The target is archaeal elongation factor 1-beta, a nucleotide exchange factor in protein synthesis. Its binding site is a patch of strands and loops, addressed here by a 91-residue helical minibinder. Every structure and binding effect described is a computational prediction, not a measurement.

Target sequence: MMKMARVKIVYKILPRDIEVDLNDIITKIKRNLGGEIEVGRFKFEPIAFGLQAILIELTAPEKDGITDEIENNIKRIESIGEVEMMYQSRM

Starting binder: SIDDFDLAELLEAFIEFLSAAADNVGNVRTAISTFMIVLKHKKKKASSDEKKIIDELIELLEEEKDSDDPKEAVKKIKKKLKKAKKEAKKQ

Predicted starting complex, target first:
């Protein structure tokens, strides 16, 4: 049985404001991503000045446009300031 | 808390943070994004004179965020931060 290849993608996400509850961002990411995309591990990494980043691991099918789809859906979350892909790897 | 810093104190902390990030080649973009987020937060309760200082800083930071020459970006940003700190102290 052949499976579609999957990719692991790690995003670094900065909130729009230092007061944003990062757990609310995680909840909205889980709601906004399609059923093909699995939310894996995440952590909150302190940066400076009370700002923390989210490092979040996603698993998705390897297909054309999947990273654009993910980033567009994530960027629609109003409480996010910046989204950066850190890396991706085939699983 | 960031709310406890006046603008001049905050800008001094930015200069120090950027100096440490410049020694770590990979972190200049993160520093720029962090500064913009923190400045937008600070702007919410800033005076009209402080808002002008903040807006000029954000404009430069947006220009330099994706710079191909991070050493030059750091020099430009540090110069602007020092000027802005002096102007903020006049307020």
């Amino acid at each position: 049985m052949m499976k579609m290849a999957r990719v692991k993608i790690v995003y670094k996400i900065l909130p729009r404001d230092i007061e944003v509850d990062l757990n609310d961002i995680i909840t909205k990411i889980k709601r906004n991503l399609g059923g093909e995309i699995e939310v894996g591990r995440f952590k909150f990494e302190p940066i400076a000045f009370g700002l923390q980043a989210i490092l979040i691991e996603l698993t998705a099918p390897e297909k054309d446009g999947i990273t654009d789809e993910i980033e567009n859906n994530i960027k629609r979350i109003e409480s996010i300031g910046e989204v950066e892909m850190m890396y991706q790897s085939r699983m | 808390s960031i709310d406890d810093f006046d603008l001049a104190e905050l800008l001094e902390a930015f200069i120090e943070f950027l100096s440490a990030a410049a020694d770590n080649v990979g972190n200049v973009r993160t520093a720029i994004s962090t500064f913009m987020i923190v400045l937008k937060h600070k702007k919410k309760k800033a005076s009209s004179d402080e808002k002008k200082i903040i807006d000029e800083l954000i404009e430069l930071l947006e220009e330099e965020k994706d710079s191909d020459d991070p050493k030059e970006a750091v020099k430009k940003i540090k110069k602007k931060l020092k000027k802005a700190k002096k102007e903020a102290k006049k307020q």

The site combines hydrophobic target residues (L14, I18, I47, A48, F49, L51) with charged ones (K12, R16, D17, E19, E82, E84). Initially, binder helices 1 and 2 surround target F49, while binder T30, H41, K44 and K65 make polar contacts.

## Round 1

The F14Y/F17L/S33A mutant looks like a large step backward in predicted binding. In binder helix 1, Y14 still rests against target F49, but L17 only grazes A48 and F49, suggesting that leucine cannot fill the ring's space. Binder position 33 stays peripheral, and a new salt bridge from R29 to target E82 does not compensate.

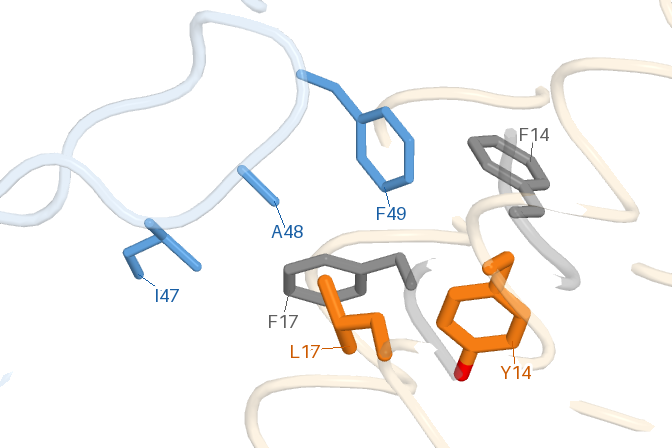
F17L and F14Y near target I47, A48 and F49, with old side chains gray, new ones orange and target residues blue. In every panel, a dashed line is a polar contact in that particular model; the description keeps to bonds found in a majority of the models.

## Round 2

Carrying F14N/T34N/K65E, the binder is predicted to attach far less firmly. No reliable binding arrangement emerges, so the new contacts are unknown. Plausibly, the asparagines are too polar for target F49 and L51, while glutamate in helix 3 repels E82, formerly the lysine's partner.

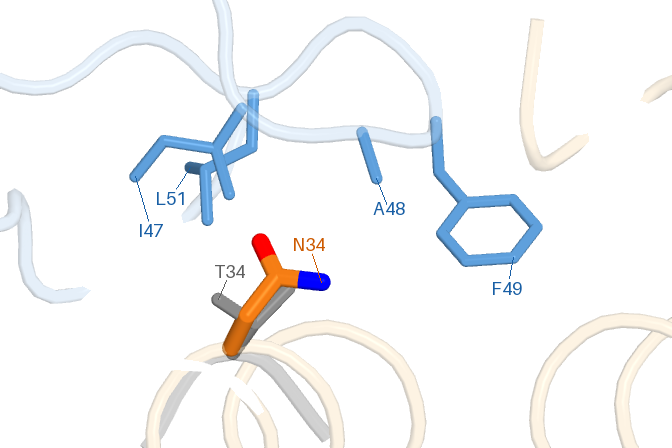
T34N near target I47, A48, F49 and L51.

## Round 3

Under D3E/V38I/K65D, the modelled interface becomes weaker. Binder E3, in the opening loop, remains unfavorably close to target E19, and D65 loses the salt bridge to E82. I38 keeps its contact with target F49, but binder T34 and F35 lose theirs, perhaps displaced by the larger side chain.

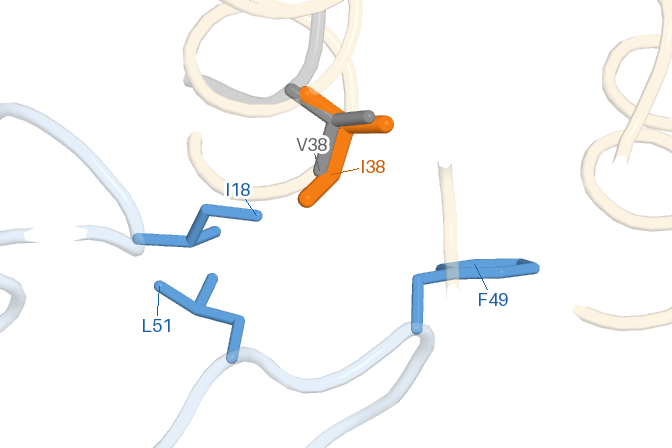
V38I near target I18, F49 and L51.

## Round 4

With R29I/K44E/K65L, predicted binding weakens. In helix 2, E44 replaces a salt bridge to target D17 with a like-charge encounter. Binder L65 no longer engages target E82, and I29 loses a faint contact with E84. Removing positive charge opposite these acids is the likely cost.

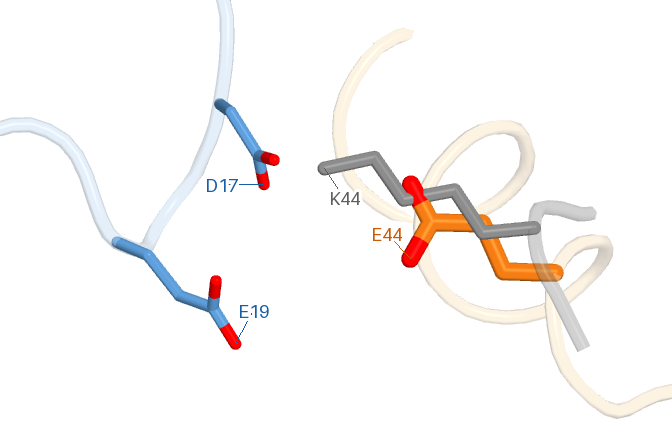
K44E near target D17 and E19.

## Round 5

L10W/T30E/I37L looks like a major setback in the prediction. Binder W10 now lies against target F49, E30 pairs with K12, and R29 bridges to E82 and E84. However, L37 in helix 2 trades target L14 and L51 for I18, binder I2 and A13 leave F49, and T34 leaves L51. The lost hydrophobic fit may outweigh the gains.

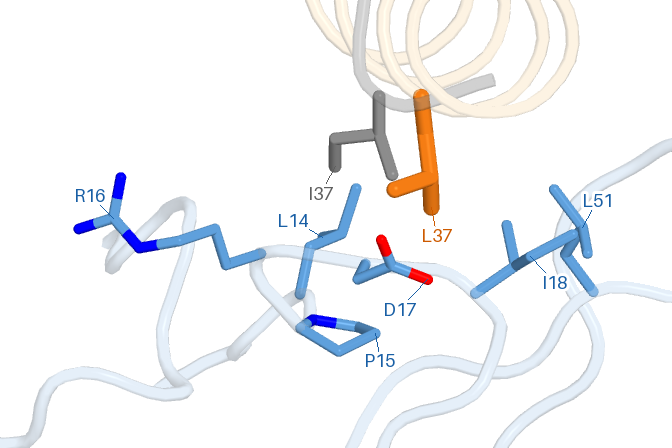
I37L near target L14, D17, I18 and L51.

## Round 6

With M36Y/H41L/K44N in helix 2, the binder is expected to hold much less firmly. Binder L41 cannot hydrogen-bond to target D17 and withdraws from I18 and E19, while N44 loses the D17 salt bridge. Y36 makes no lasting contact. The acidic loop is left without its polar partners, and binder I2 and F17 also slip off target F49.

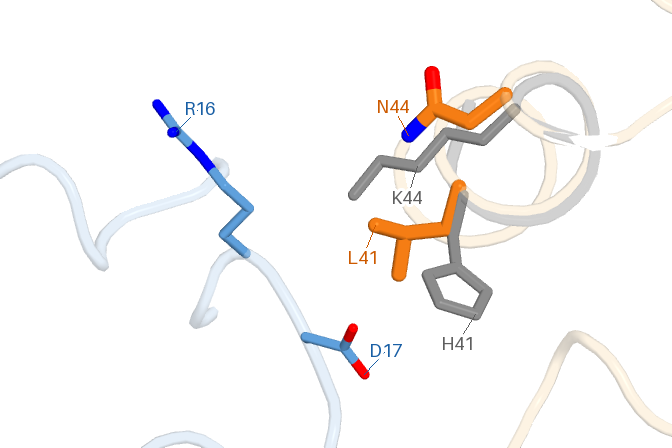
H41L and K44N near target R16 and D17, with the old binder superimposed on the new pose.

## Round 7

L10M/I37M/K44Q makes the computed interface far weaker. The complex cannot be placed with confidence, so contacts offer no explanation. Glutamine lacks the charge that paired with target D17, and flexible methionine may fit L14 and L51 less well than isoleucine.

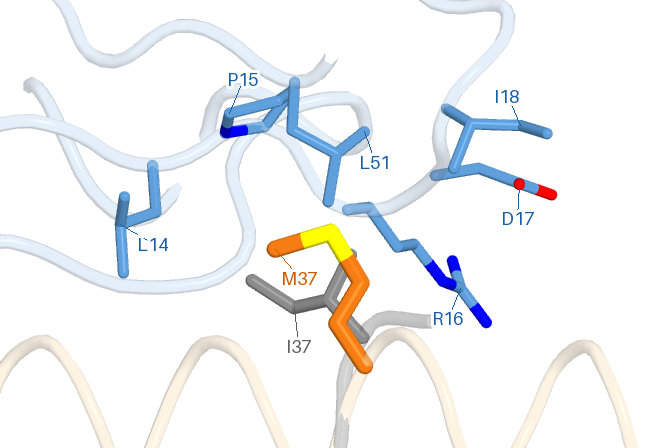
I37M near target L14, D17 and L51.

## Round 8

With R29M/I37T/K65H, modelled binding declines. Binder T37 keeps target D17 and L51 but loses L14, and M29 drifts from E84. Hydrogen bonds from binder H65 and S33 replace the salt bridge to target E82, probably an insufficient substitute alongside the reduced hydrophobic contact.

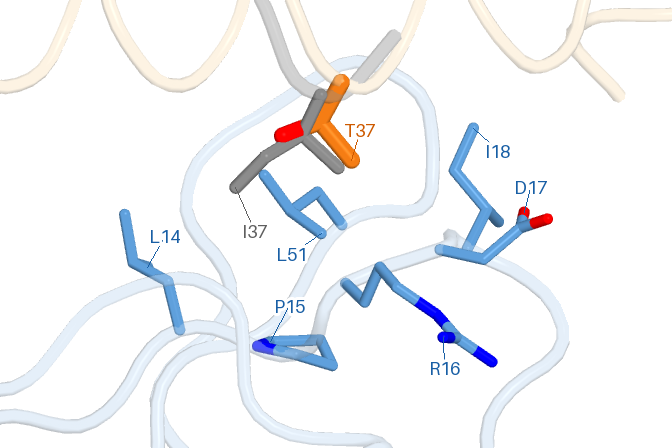
I37T near target L14, D17 and L51.

## Round 9

The L10K/F17S/I37L mutant looks much worse in predicted binding. Small, polar S17 abandons target A48 and F49, while K10 only brushes F49. Binder L37 again leaves target L14 and L51, this time for P15 and I18, and H41 loses its hydrogen bond to D17. Both hydrophobic patches appear compromised.

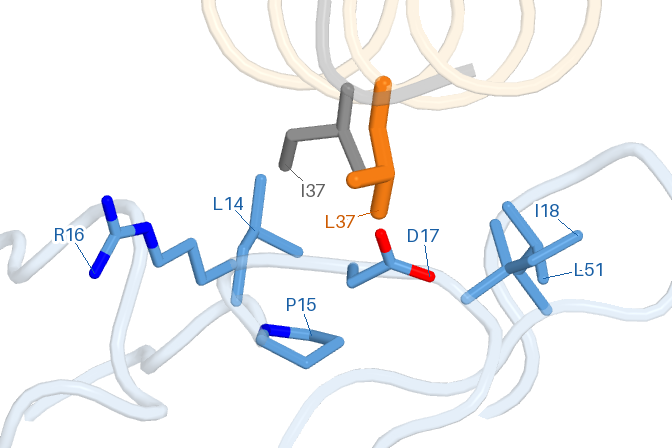
I37L near target L14, P15, D17, I18 and L51.

## Round 10

Bearing F14I/F17P/F35Y, the binder is predicted to attach far more loosely. Binder I14 still meets target F49, but Y35 scarcely does, and P17 loses steady contact with the target. Proline may also distort helix 1. Binder T30 and T34 separate from target I47 and F49, respectively.

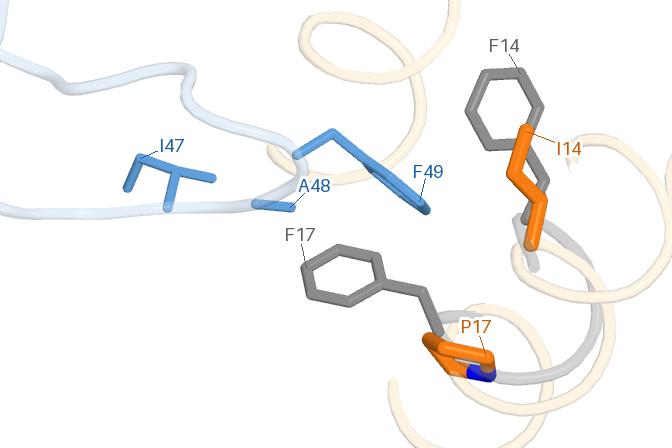
F17P and F14I near target I47, A48 and F49.

## Round 11

Under G26S/L60V/L61G, the modelled interface becomes stronger. None of these positions, in helices 2 and 3, steadily contacts the target, so the effect is presumably indirect. Binder R29 gains salt bridges to target E82 and E84, T34 shifts from F49 to I47, and D3 escapes its clash of charge with E19, although F35 leaves F49. A repositioned helix 2 could account for this, but no single mutation can be credited. This becomes the best design so far and the parent of what follows.

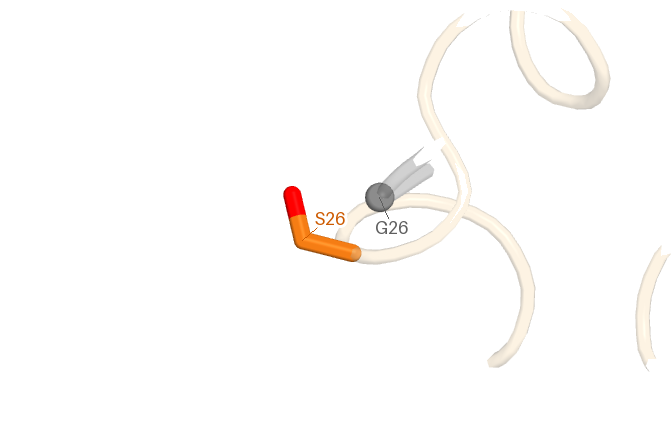
G26S, with no target residue close enough to be drawn.

## Round 12

With F14L/F17L/K44H, predicted binding falls below that of the new parent. Binder L14 maintains contact with target F49, but L17 again only skims A48 and F49. H44, probably mostly neutral, loses the salt bridges that K44 now makes to target D17 and E19, and binder H41 loses I18.

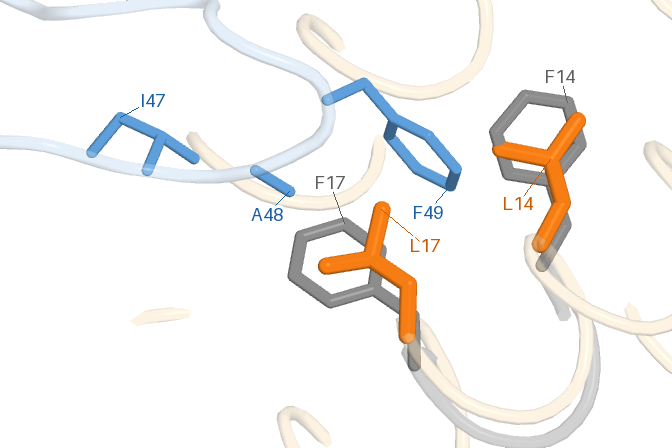
F17L and F14L near target I47, A48 and F49.

## Round 13

F17M/R29Q/I37A looks like a large step backward in the model. Binder M17 hardly reaches target A48 and F49, Q29 gives up the salt bridges to E82 and E84, and A37 retains only L51. Binder H41 switches its hydrogen bond from target D17 to E19, and K40 approaches the like-charged R16. Lost bulk and lost charge probably both contribute.

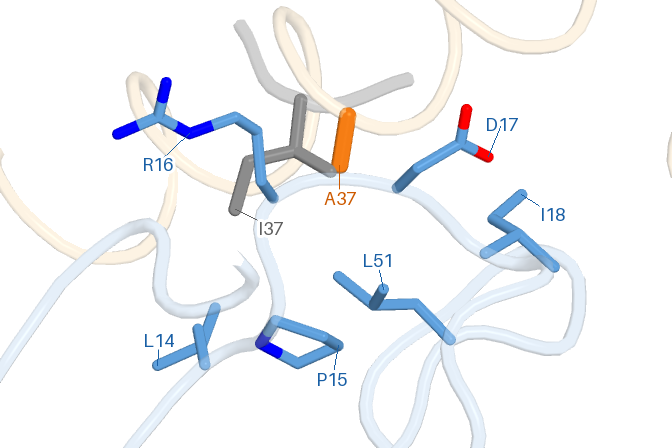
I37A near target L14, D17 and L51.

## Round 14

Carrying A13D/F14N/T30S, the binder is expected to attach much less firmly. Binder D13 and N14 still touch target F49, but polar groups likely suit its ring poorly. S30, lacking threonine's methyl group, loses both the snug contact with target I47 and the hydrogen bond to K12. Binder R29 also releases target E84.

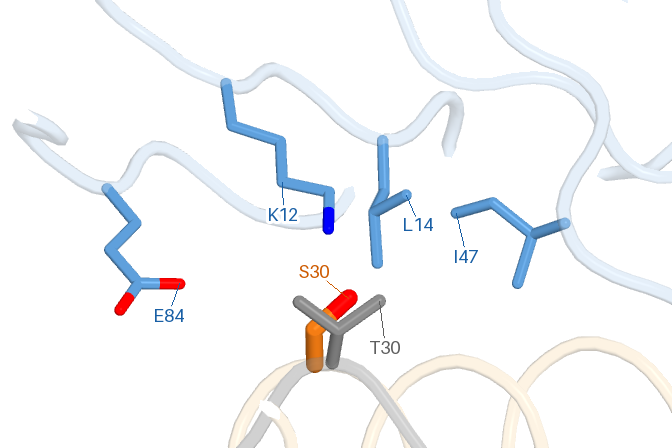
T30S near target K12, L14, I47 and E84.

## Round 15

Under A13L/F14Y/H41Y, the computed interface weakens. Binder L13, F5 and F35 contact target F49, but Y14 and F17 do not, possibly because the larger L13 crowds them out. Y41 loses the hydrogen bond to target D17 and the contact with I18, and binder R29 loses its bridge to E84.

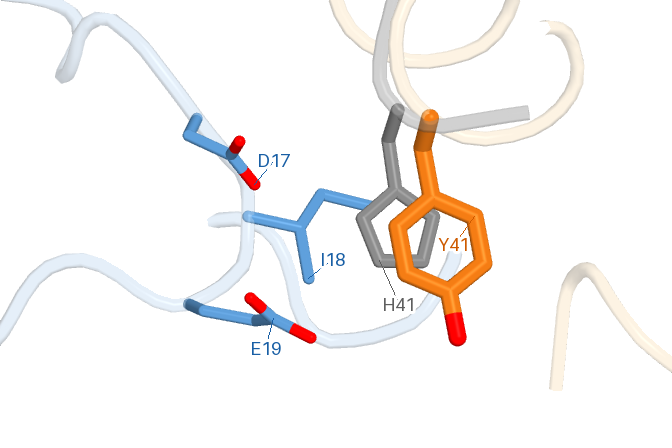
H41Y near target D17, I18 and E19.

## Round 16

With F5M/E63K/E87L, predicted binding improves. These positions, in the opening loop and helices 3 and 4, make no steady target contact before or after, so direct contacts do not explain the gain. Reduced negative charge might suit the acidic site. The mutations are retained.

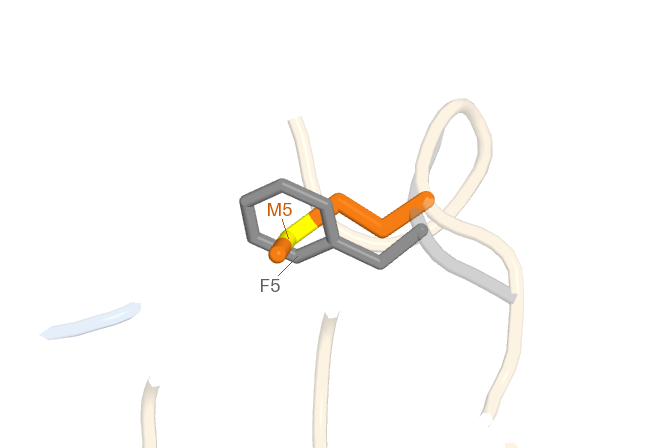
F5M, with no target residue near enough to be shown.

## Final design

The best design overall carries F5M/G26S/L60V/L61G/E63K/E87L. It is predicted to bind better than the starting design, through a confidently modelled interface.

Final binder: SIDDMDLAELLEAFIEFLSAAADNVSNVRTAISTFMIVLKHKKKKASSDEKKIIDELIEVGEKEKDSDDPKEAVKKIKKKLKKAKKLAKKQ

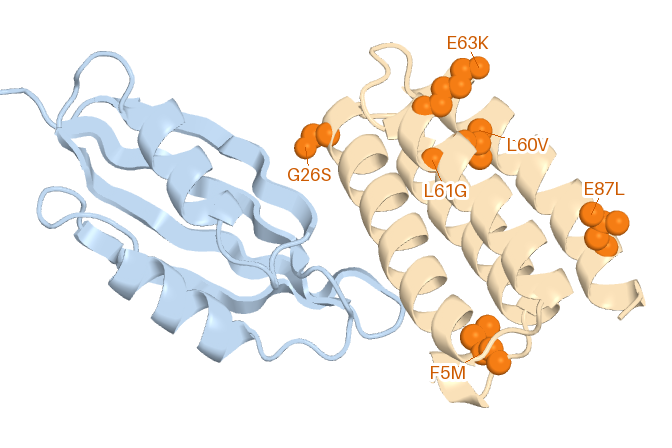
The whole final complex, with the target pale blue, the binder pale orange and side chains that differ from the start as orange spheres.

## What the target wants

Because mutations always come in groups, preferences at individual positions are inferences. The predictions favor a hydrophobic cradle for target F49, formed by binder I2, L10, A13, F14, F17 and V38. Phenylalanine is preferred at 14 and 17, with F17 also covering target I47 and A48. Isoleucine at binder 37 spans target L14, D17 and L51, while threonines at 30 and 34 meet I47, with T30 also hydrogen-bonding to K12.

Around this core, the predictions favor cations and hydrogen-bond donors: binder H41 and K44 for target D17 and E19, R29 and K65 for E82, and R29 and S26 for E84. They disfavor neutralizing or reversing these charges, replacing H41, placing polar residues against target F49, and substituting F17 or I37, even with other hydrophobic residues. The predicted gains come from keeping these side chains and varying positions outside the original contact surface.